# Shaping a nanobody against a DUF4367 protein

The nanobody covers a mixed surface on its target, a DUF4367 domain-containing protein from Bacillota: a nonpolar patch formed by strands and a helix, with charged residues and loops alongside.

Target: MGTYVEKPSLKVDWEQYADHATNDSMVKRGINQEMVDSYVANGKALSQGNGKYAFVSRDGVAVVTSNGKLVTTWSSANFDANMLEIVDKLFGKGK

Starting nanobody: QVQLVESGGGLVQAGGSLRLSCAASGSIYDALKLGWYRQAPGKQRELVAAINFLEFTTYADSVKGRFTLSRDNAKNTVYLQMNSLKPEDTAVYYCNVKDLDEYWGQGTQVTVSS

The two are predicted to dock like this:
């Protein structure tokens, strides 16, 4: 588990970093830009080092570089038991 | 869609080392989880080591401190460095990648003689 940090002022820069491979992966996973922006806005941030942050929410996760490039995103539809445990630790049980 | 090919298995004396490689036919850069499982004859397939997209790594208790999972995203390759091998590590080792689907390699035999 990386270092838990307060929510940084960080957003995905869709104009600068949108590319076909990222868009294709998102479409296959049923994730659009609004969903990713929601994960970043509502998620708790874990620092992964080297300028990467994982924004973890109950609905999904986005991994974003400090300059606004989306590295990967997965919705809660794809969380396995380990991911659900991480979410429970971050947000508490009962949700 | 993604094909996985393991290599690096073989016969080795106890206490020795092997490095397994898994070459993927496509990008595994943003996969949900990737790693290695093994299956000895008459036993169920068991997790050896895996890393998820949050970079959390899990090792089976029996291999902690001896095995190291790594990857080279530029080469679409996953590695398992196996040190201080024991006869009980004898098994077929399988590369596994989880994206929306789950992909498995054909396996590579590791045999550790006493």
């Amino acid at each position: 588990m990386g270092t838990y940090v307060e929510k940084p002022s960080l957003k995905v820069d869709w104009e600068q970093y949108a590319d076909h491979a990222t868009n294709d992966s998102m479409v296959k996973r049923g994730i659009n830009q609004e969903m990713v922006d929601s994960y970043v806005a509502n998620g708790k941030a874990l620092s992964q080092g080297n300028g990467k942050y994982a924004f973890v929410s109950r609905d999904g996760v986005a991994v974003v570089t400090s300059n606004g490039k989306l590295v990967t995103t997965w919705s809660s539809a794809n969380f396995d038991a380990n991911m659900l445990e991480i979410v429970d630790k971050l947000f508490g049980k009962g949700k | 869609q993604v094909q996985l090919v393991e290599s690096g298995g073989g016969l080795v004396q106890a206490g020795g080392s092997l490095r397994l490689s898994c070459a993927a036919s496509g990008s595994i850069y943003d996969a949900l989880k990737l790693g290695w499982y093994r299956q000895a004859p008459g036993k169920q397939r068991e997790l050896v080591a895996a890393i998820n997209f949050l970079e959390f790594t899990t090792y089976a208790d029996s291999v902690k401190g001896r095995f190291t999972l790594s990857r080279d995203n530029a080469k679409n390759t996953v590695y398992l460095q196996m040190n201080s091998l024991k006869p009980e590590d004898t098994a077929v080792y399988y590369c596994n990648v989880k994206d929306l689907d789950e992909y498995w390699g054909q396996g590579t035999q590791v045999t550790v003689s006493s």

All structures and binding outcomes here are computed predictions, not measurements. Numbering runs sequentially along each chain and follows no antibody scheme. The binding loops are CDR1, CDR2 and CDR3.

## Mutant 1

Q: What happens to binding when the nanobody carries p.Leu54Ile?

A: It is predicted to improve, and the swap is kept. This CDR2 residue still touches target Met83, and adds packing against Ala54 and a backbone hydrogen bond to Gln48. Branching nearer the backbone may fit this spot better.

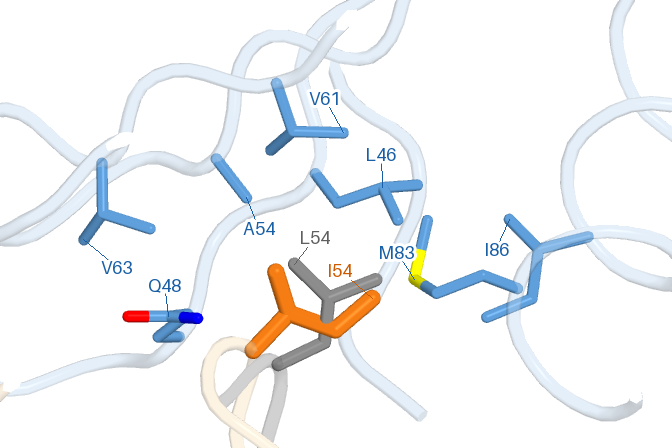
The p.Leu54Ile swap, old side chain gray and new orange, with target Gln48, Ala54 and Met83 in blue. The close-ups each come from a single predicted structure, whose polar contacts are dashed; the description keeps to bonds found in a majority of the models.

## Mutant 2

Q: How would you describe the impact of p.Ile54Val?

A: Negligible, by prediction, so isoleucine stays. Valine, similarly branched but smaller, preserves the contacts with target Gln48, Ala54 and Met83, suggesting that the extra carbon matters little.

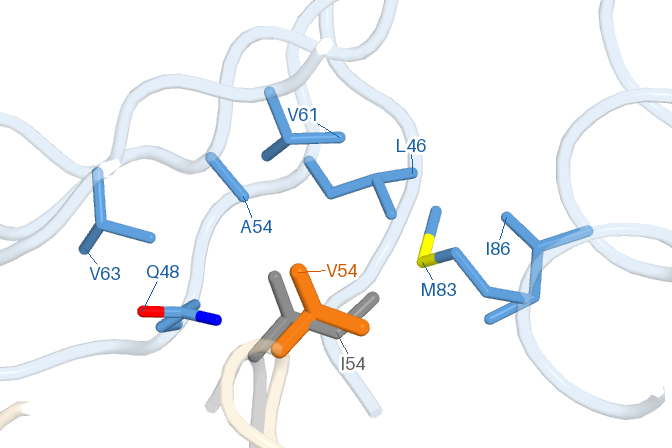
The p.Ile54Val swap beside target Gln48, Ala54 and Met83.

## Mutant 3

Q: Is p.Leu32His/p.Phe53Ile predicted to improve on the best design so far?

A: No, it is a step backward. In CDR1, His32 stays against target Trp74, touches Asp80 and hydrogen-bonds to the Asn78 backbone. In CDR2, Ile53 loses the ring's contacts with target Val61 and Met83. Reduced nonpolar packing may be responsible, though the swaps are not separated here.

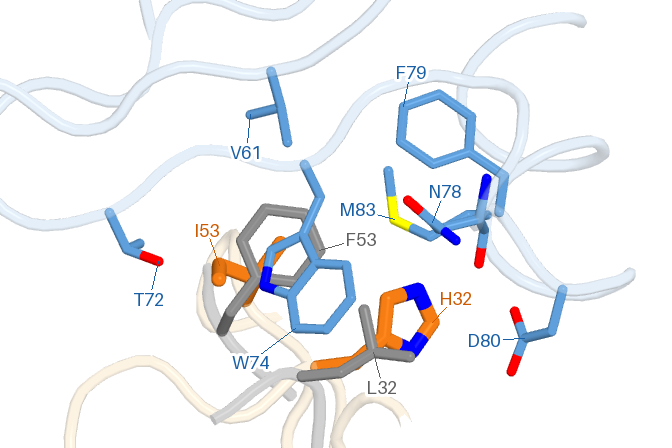
The p.Leu32His/p.Phe53Ile pair with target Val61, Trp74, Asn78 and Met83.

## Mutant 4

Q: Does p.Tyr29His/p.Leu100Pro outperform the best design so far?

A: No, it is predicted to underperform. His29 in CDR1 only grazes target Val71, where tyrosine rests firmly. Pro100 in CDR3 keeps target Trp74 but gives up Lys28 and Arg29. Either loss could matter.

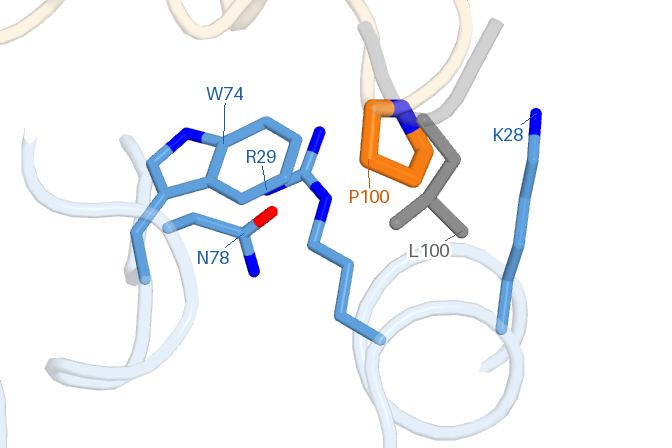
The p.Leu100Pro swap near target Lys28, Arg29 and Trp74.

## Mutant 5

Q: Does p.Tyr29Glu undermine what the best design so far does well?

A: No, predicted binding improves, and the swap is carried forward. Glutamate retains contact with target Val71 and adds a salt bridge to Lys52, the likely source of the gain. Binder Asp30 and Glu55 also pick up hydrogen bonds to target Thr72 and Met1, respectively.

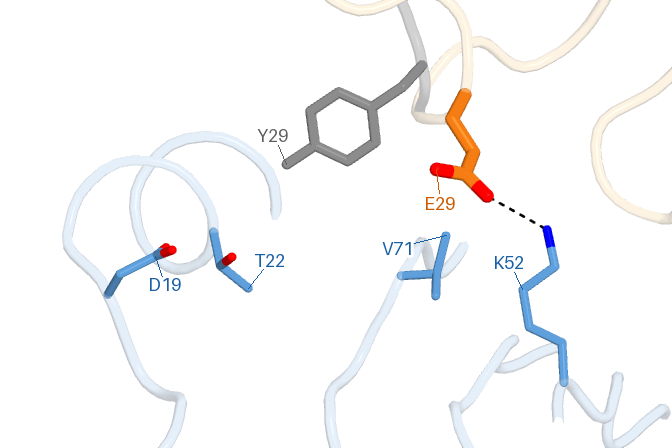
The p.Tyr29Glu swap with target Lys52 and Val71.

## Mutant 6

Q: How does binding respond to p.Asn52Tyr/p.Asp99Ile?

A: It is expected to deteriorate. Tyr52 in CDR2 gains hydrogen bonds to target Asp80 and Asn82, while Ile99 in CDR3 nearly loses target Trp74. The nanobody shifts, and its Glu29 parts from target Lys52 and Val71. The new contacts seem not to repay those losses.

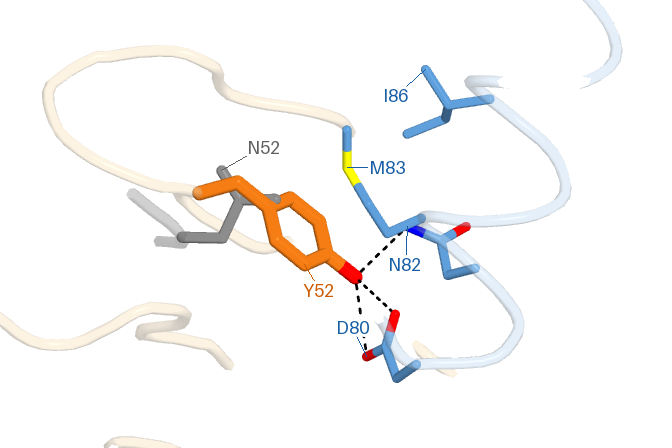
The p.Asn52Tyr swap beside target Asp80, Asn82 and Met83.

## Mutant 7

Q: What is the impact of p.Ile54Val/p.Glu102Asp?

A: Positive, by prediction, and both swaps are kept. Val54 packs less widely but forms a backbone-to-backbone hydrogen bond with target Gly2, and binder Phe53 takes over the bond to target Gln48. Binder Lys33 and Glu55 lose their salt bridges. CDR3 position 102 has no lasting contact before or after, and valine alone is neutral in mutant 2, so the contacts leave the gain unexplained.

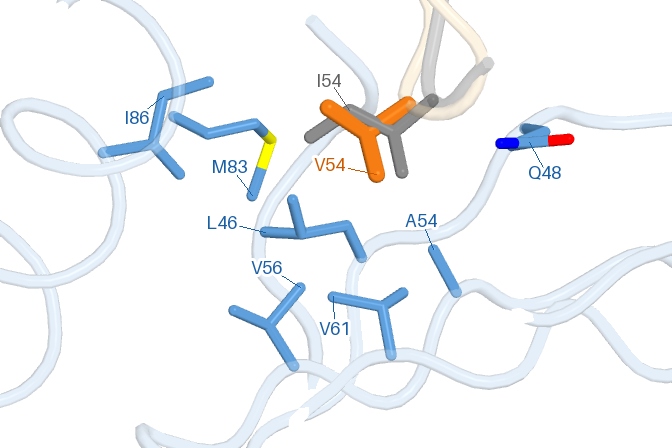
The p.Ile54Val swap among target Gln48, Ala54, Met83 and Ile86.

## Mutant 8

Q: Is p.Asp30Leu/p.Asp99Glu predicted to be an improvement?

A: No, it is a setback. In CDR1, Leu30 keeps the backbone hydrogen bonds and touches target Ala21, but forfeits aspartate's side-chain bonds to Ser25 and Thr72 and its salt bridge to Arg29. Binder Glu99 still pairs with target Arg29 but leaves Trp74. Either swap may contribute.

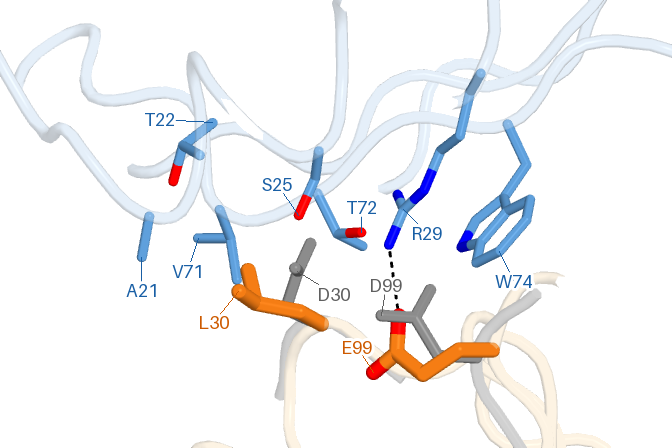
The p.Asp30Leu/p.Asp99Glu pair with target Ser25, Arg29, Thr72 and Trp74.

## Mutant 9

Q: Is it fair to say that p.Glu29Val beats the best design so far?

A: No, modelled binding weakens. Valine still leans on target Val71 but cannot pair with Lys52. Binder Glu55 takes up that lysine as CDR2 backbone bonds rearrange, apparently without making up the loss.

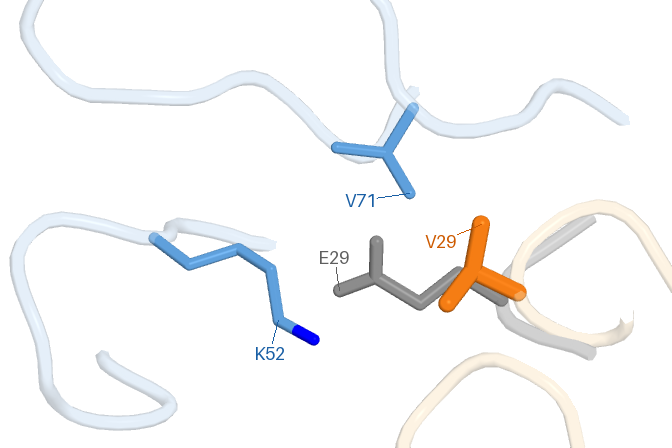
The p.Glu29Val swap near target Lys52 and Val71.

## Mutant 10

Q: Does p.Asn52Val undermine the best design so far?

A: Yes, predicted binding falls sharply. Asparagine has no persistent target contact, whereas valine meets target Met83 and Ile86 in a shifted pose. Binder Asp30 trades its hydrogen bonds to target Ser25 and Arg29 for a salt bridge with Lys52, and binder Glu29 leaves target Val71. The new packing may pull CDR1 out of place.

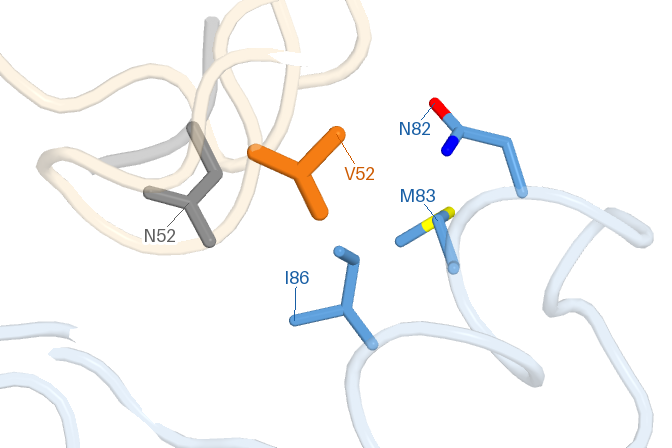
The p.Asn52Val swap, with the old binder laid onto the new pose, beside target Asn82, Met83 and Ile86.

## Mutant 11

Q: What happens to binding with p.Asp30Gly/p.Leu32Asn?

A: It is predicted to stay level, and neither swap is kept. Gly30 retains only the backbone bonds to target Thr72 and Trp74. Binder Asn32 stays on Trp74 and hydrogen-bonds to the target's Asn78 backbone, while binder Lys33 regains its salt bridge with target Asp80. These gains may offset the losses.

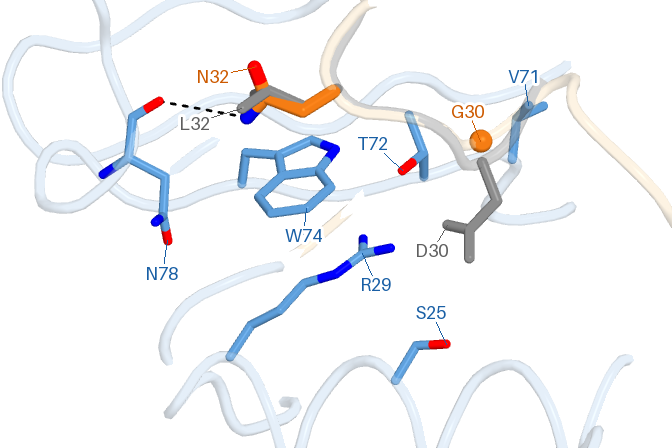
The p.Asp30Gly/p.Leu32Asn pair with target Arg29, Thr72, Trp74 and Asn78.

## Mutant 12

Q: How would you describe the effect of p.Phe53Pro/p.Val54Ala?

A: Strongly negative, by prediction. Pro53 loses target Val61 and Met83, while binder Ala54 merely brushes its neighbours, without the bond to target Gly2. Binder Asp30 and Asp99 also lose contacts with target Trp74. Shrinking both side chains probably leaves the patch underfilled, and proline may distort the loop.

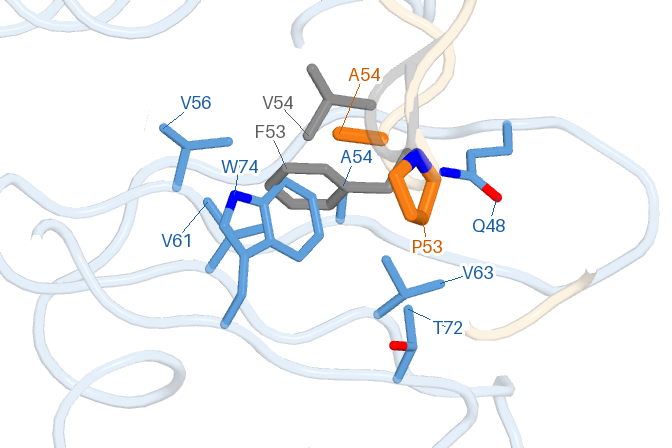
The p.Phe53Pro/p.Val54Ala pair among target Gln48, Val61, Thr72 and Trp74.

## Mutant 13

Q: Is p.Glu55Asp expected to improve on the best design so far?

A: No, the two are roughly equal, and glutamate stays. The shorter CDR2 acid keeps the backbone bond to target Met1 and the contact with Gln48, adding some packing against Met1. A bond between backbones plausibly depends little on side-chain length.

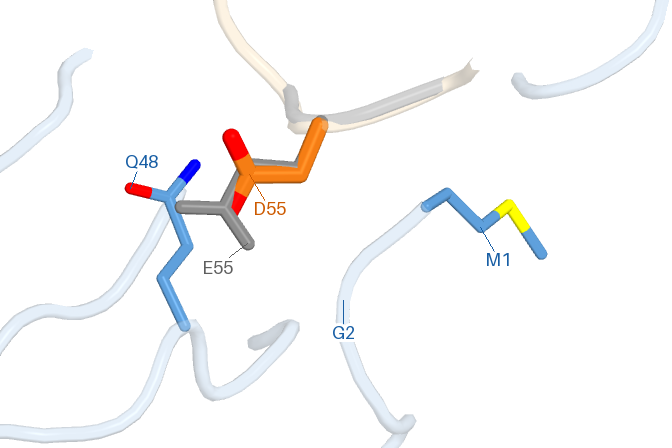
The p.Glu55Asp swap beside target Met1, Gly2 and Gln48.

## Mutant 14

Q: Does p.Phe53Ile alone outperform the best design so far?

A: No, predicted binding is on par, so phenylalanine remains. Isoleucine holds target Gln48, Val61 and Trp74 while releasing Thr72 and Met83. New contacts from binder Lys33 to target Asp80 and binder Val54 to target Leu46 may compensate.

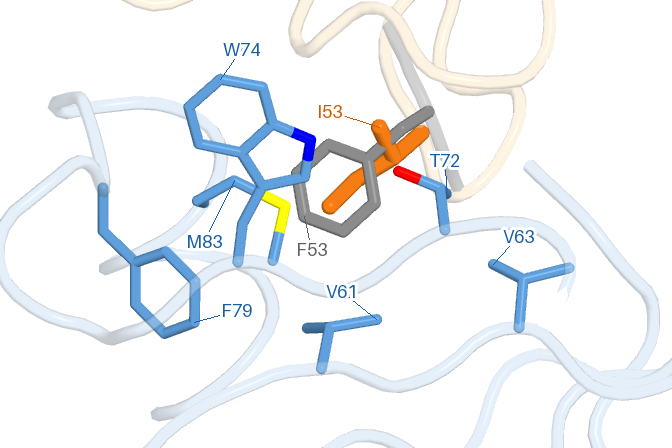
The p.Phe53Ile swap with target Val61, Thr72, Trp74 and Met83.

## Mutant 15

Q: Does p.Asp30Glu undercut the best design so far?

A: No, it is predicted to keep pace, though it is not adopted. Glutamate loses the links to target Ser25 and Arg29 but preserves the backbone bonds to Thr72 and Trp74. Binder Lys33 again pairs with target Asp80, perhaps balancing the loss.

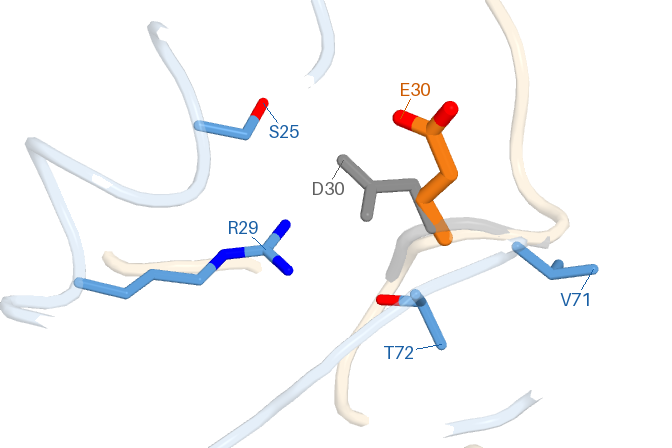
The p.Asp30Glu swap near target Ser25, Arg29 and Thr72.

## Mutant 16

Q: What happens to binding when the nanobody carries p.Lys33Arg?

A: It is expected to stay level, and lysine remains. In CDR1, arginine forms a salt bridge with target Asp80, which lysine scarcely reaches. The cost of taking both charges away from water may cancel the benefit.

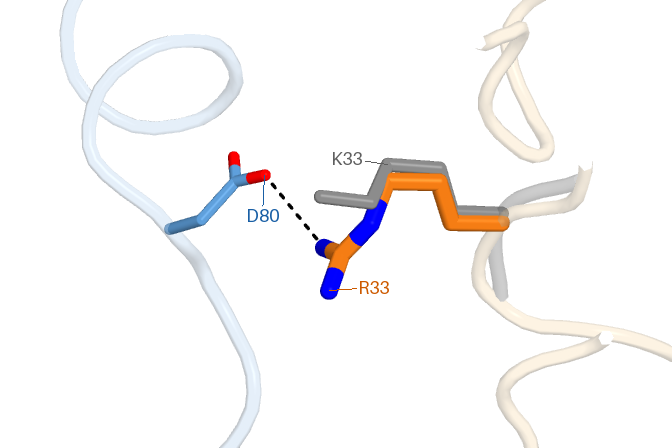
The p.Lys33Arg swap beside target Asp80.

## What this target wants

The best design overall is mutant 7, which carries p.Tyr29Glu/p.Leu54Val/p.Glu102Asp relative to the start. It is predicted to bind far better than the starting nanobody, with a confidently modelled interface.

Final nanobody: QVQLVESGGGLVQAGGSLRLSCAASGSIEDALKLGWYRQAPGKQRELVAAINFVEFTTYADSVKGRFTLSRDNAKNTVYLQMNSLKPEDTAVYYCNVKDLDDYWGQGTQVTVSS

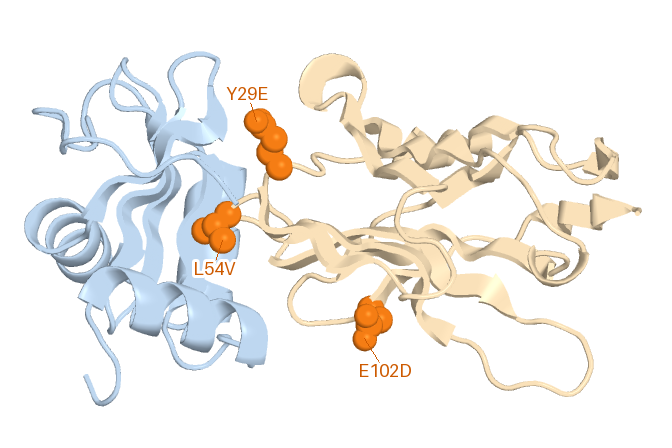
The final complex, target pale blue and binder pale orange, with side chains that differ from the start as orange spheres.

In CDR1, the predictions favor glutamate at 29, pairing with target Lys52 while resting on Val71. Binder position 30 bonds through its backbone to target Thr72 and Trp74. Aspartate there adds polar contacts, but glutamate is tolerated, as is glycine alongside binder Asn32.

In CDR2, they favor a substantial nonpolar side chain at 53, phenylalanine or isoleucine, against target Val61 and Trp74, and valine or isoleucine at 54 against target Met83. Either acid serves at 55. In CDR3, Asp99 and Leu100 cover target Arg29 and Trp74 and seem worth keeping, although they are changed only in paired swaps.

The predictions argue against removing the acid at binder position 29, shrinking 53 and 54 together, or replacing Asn52 with a bulkier or more nonpolar residue. Extra contacts appear to be a poor trade when they move the nanobody off those it already makes.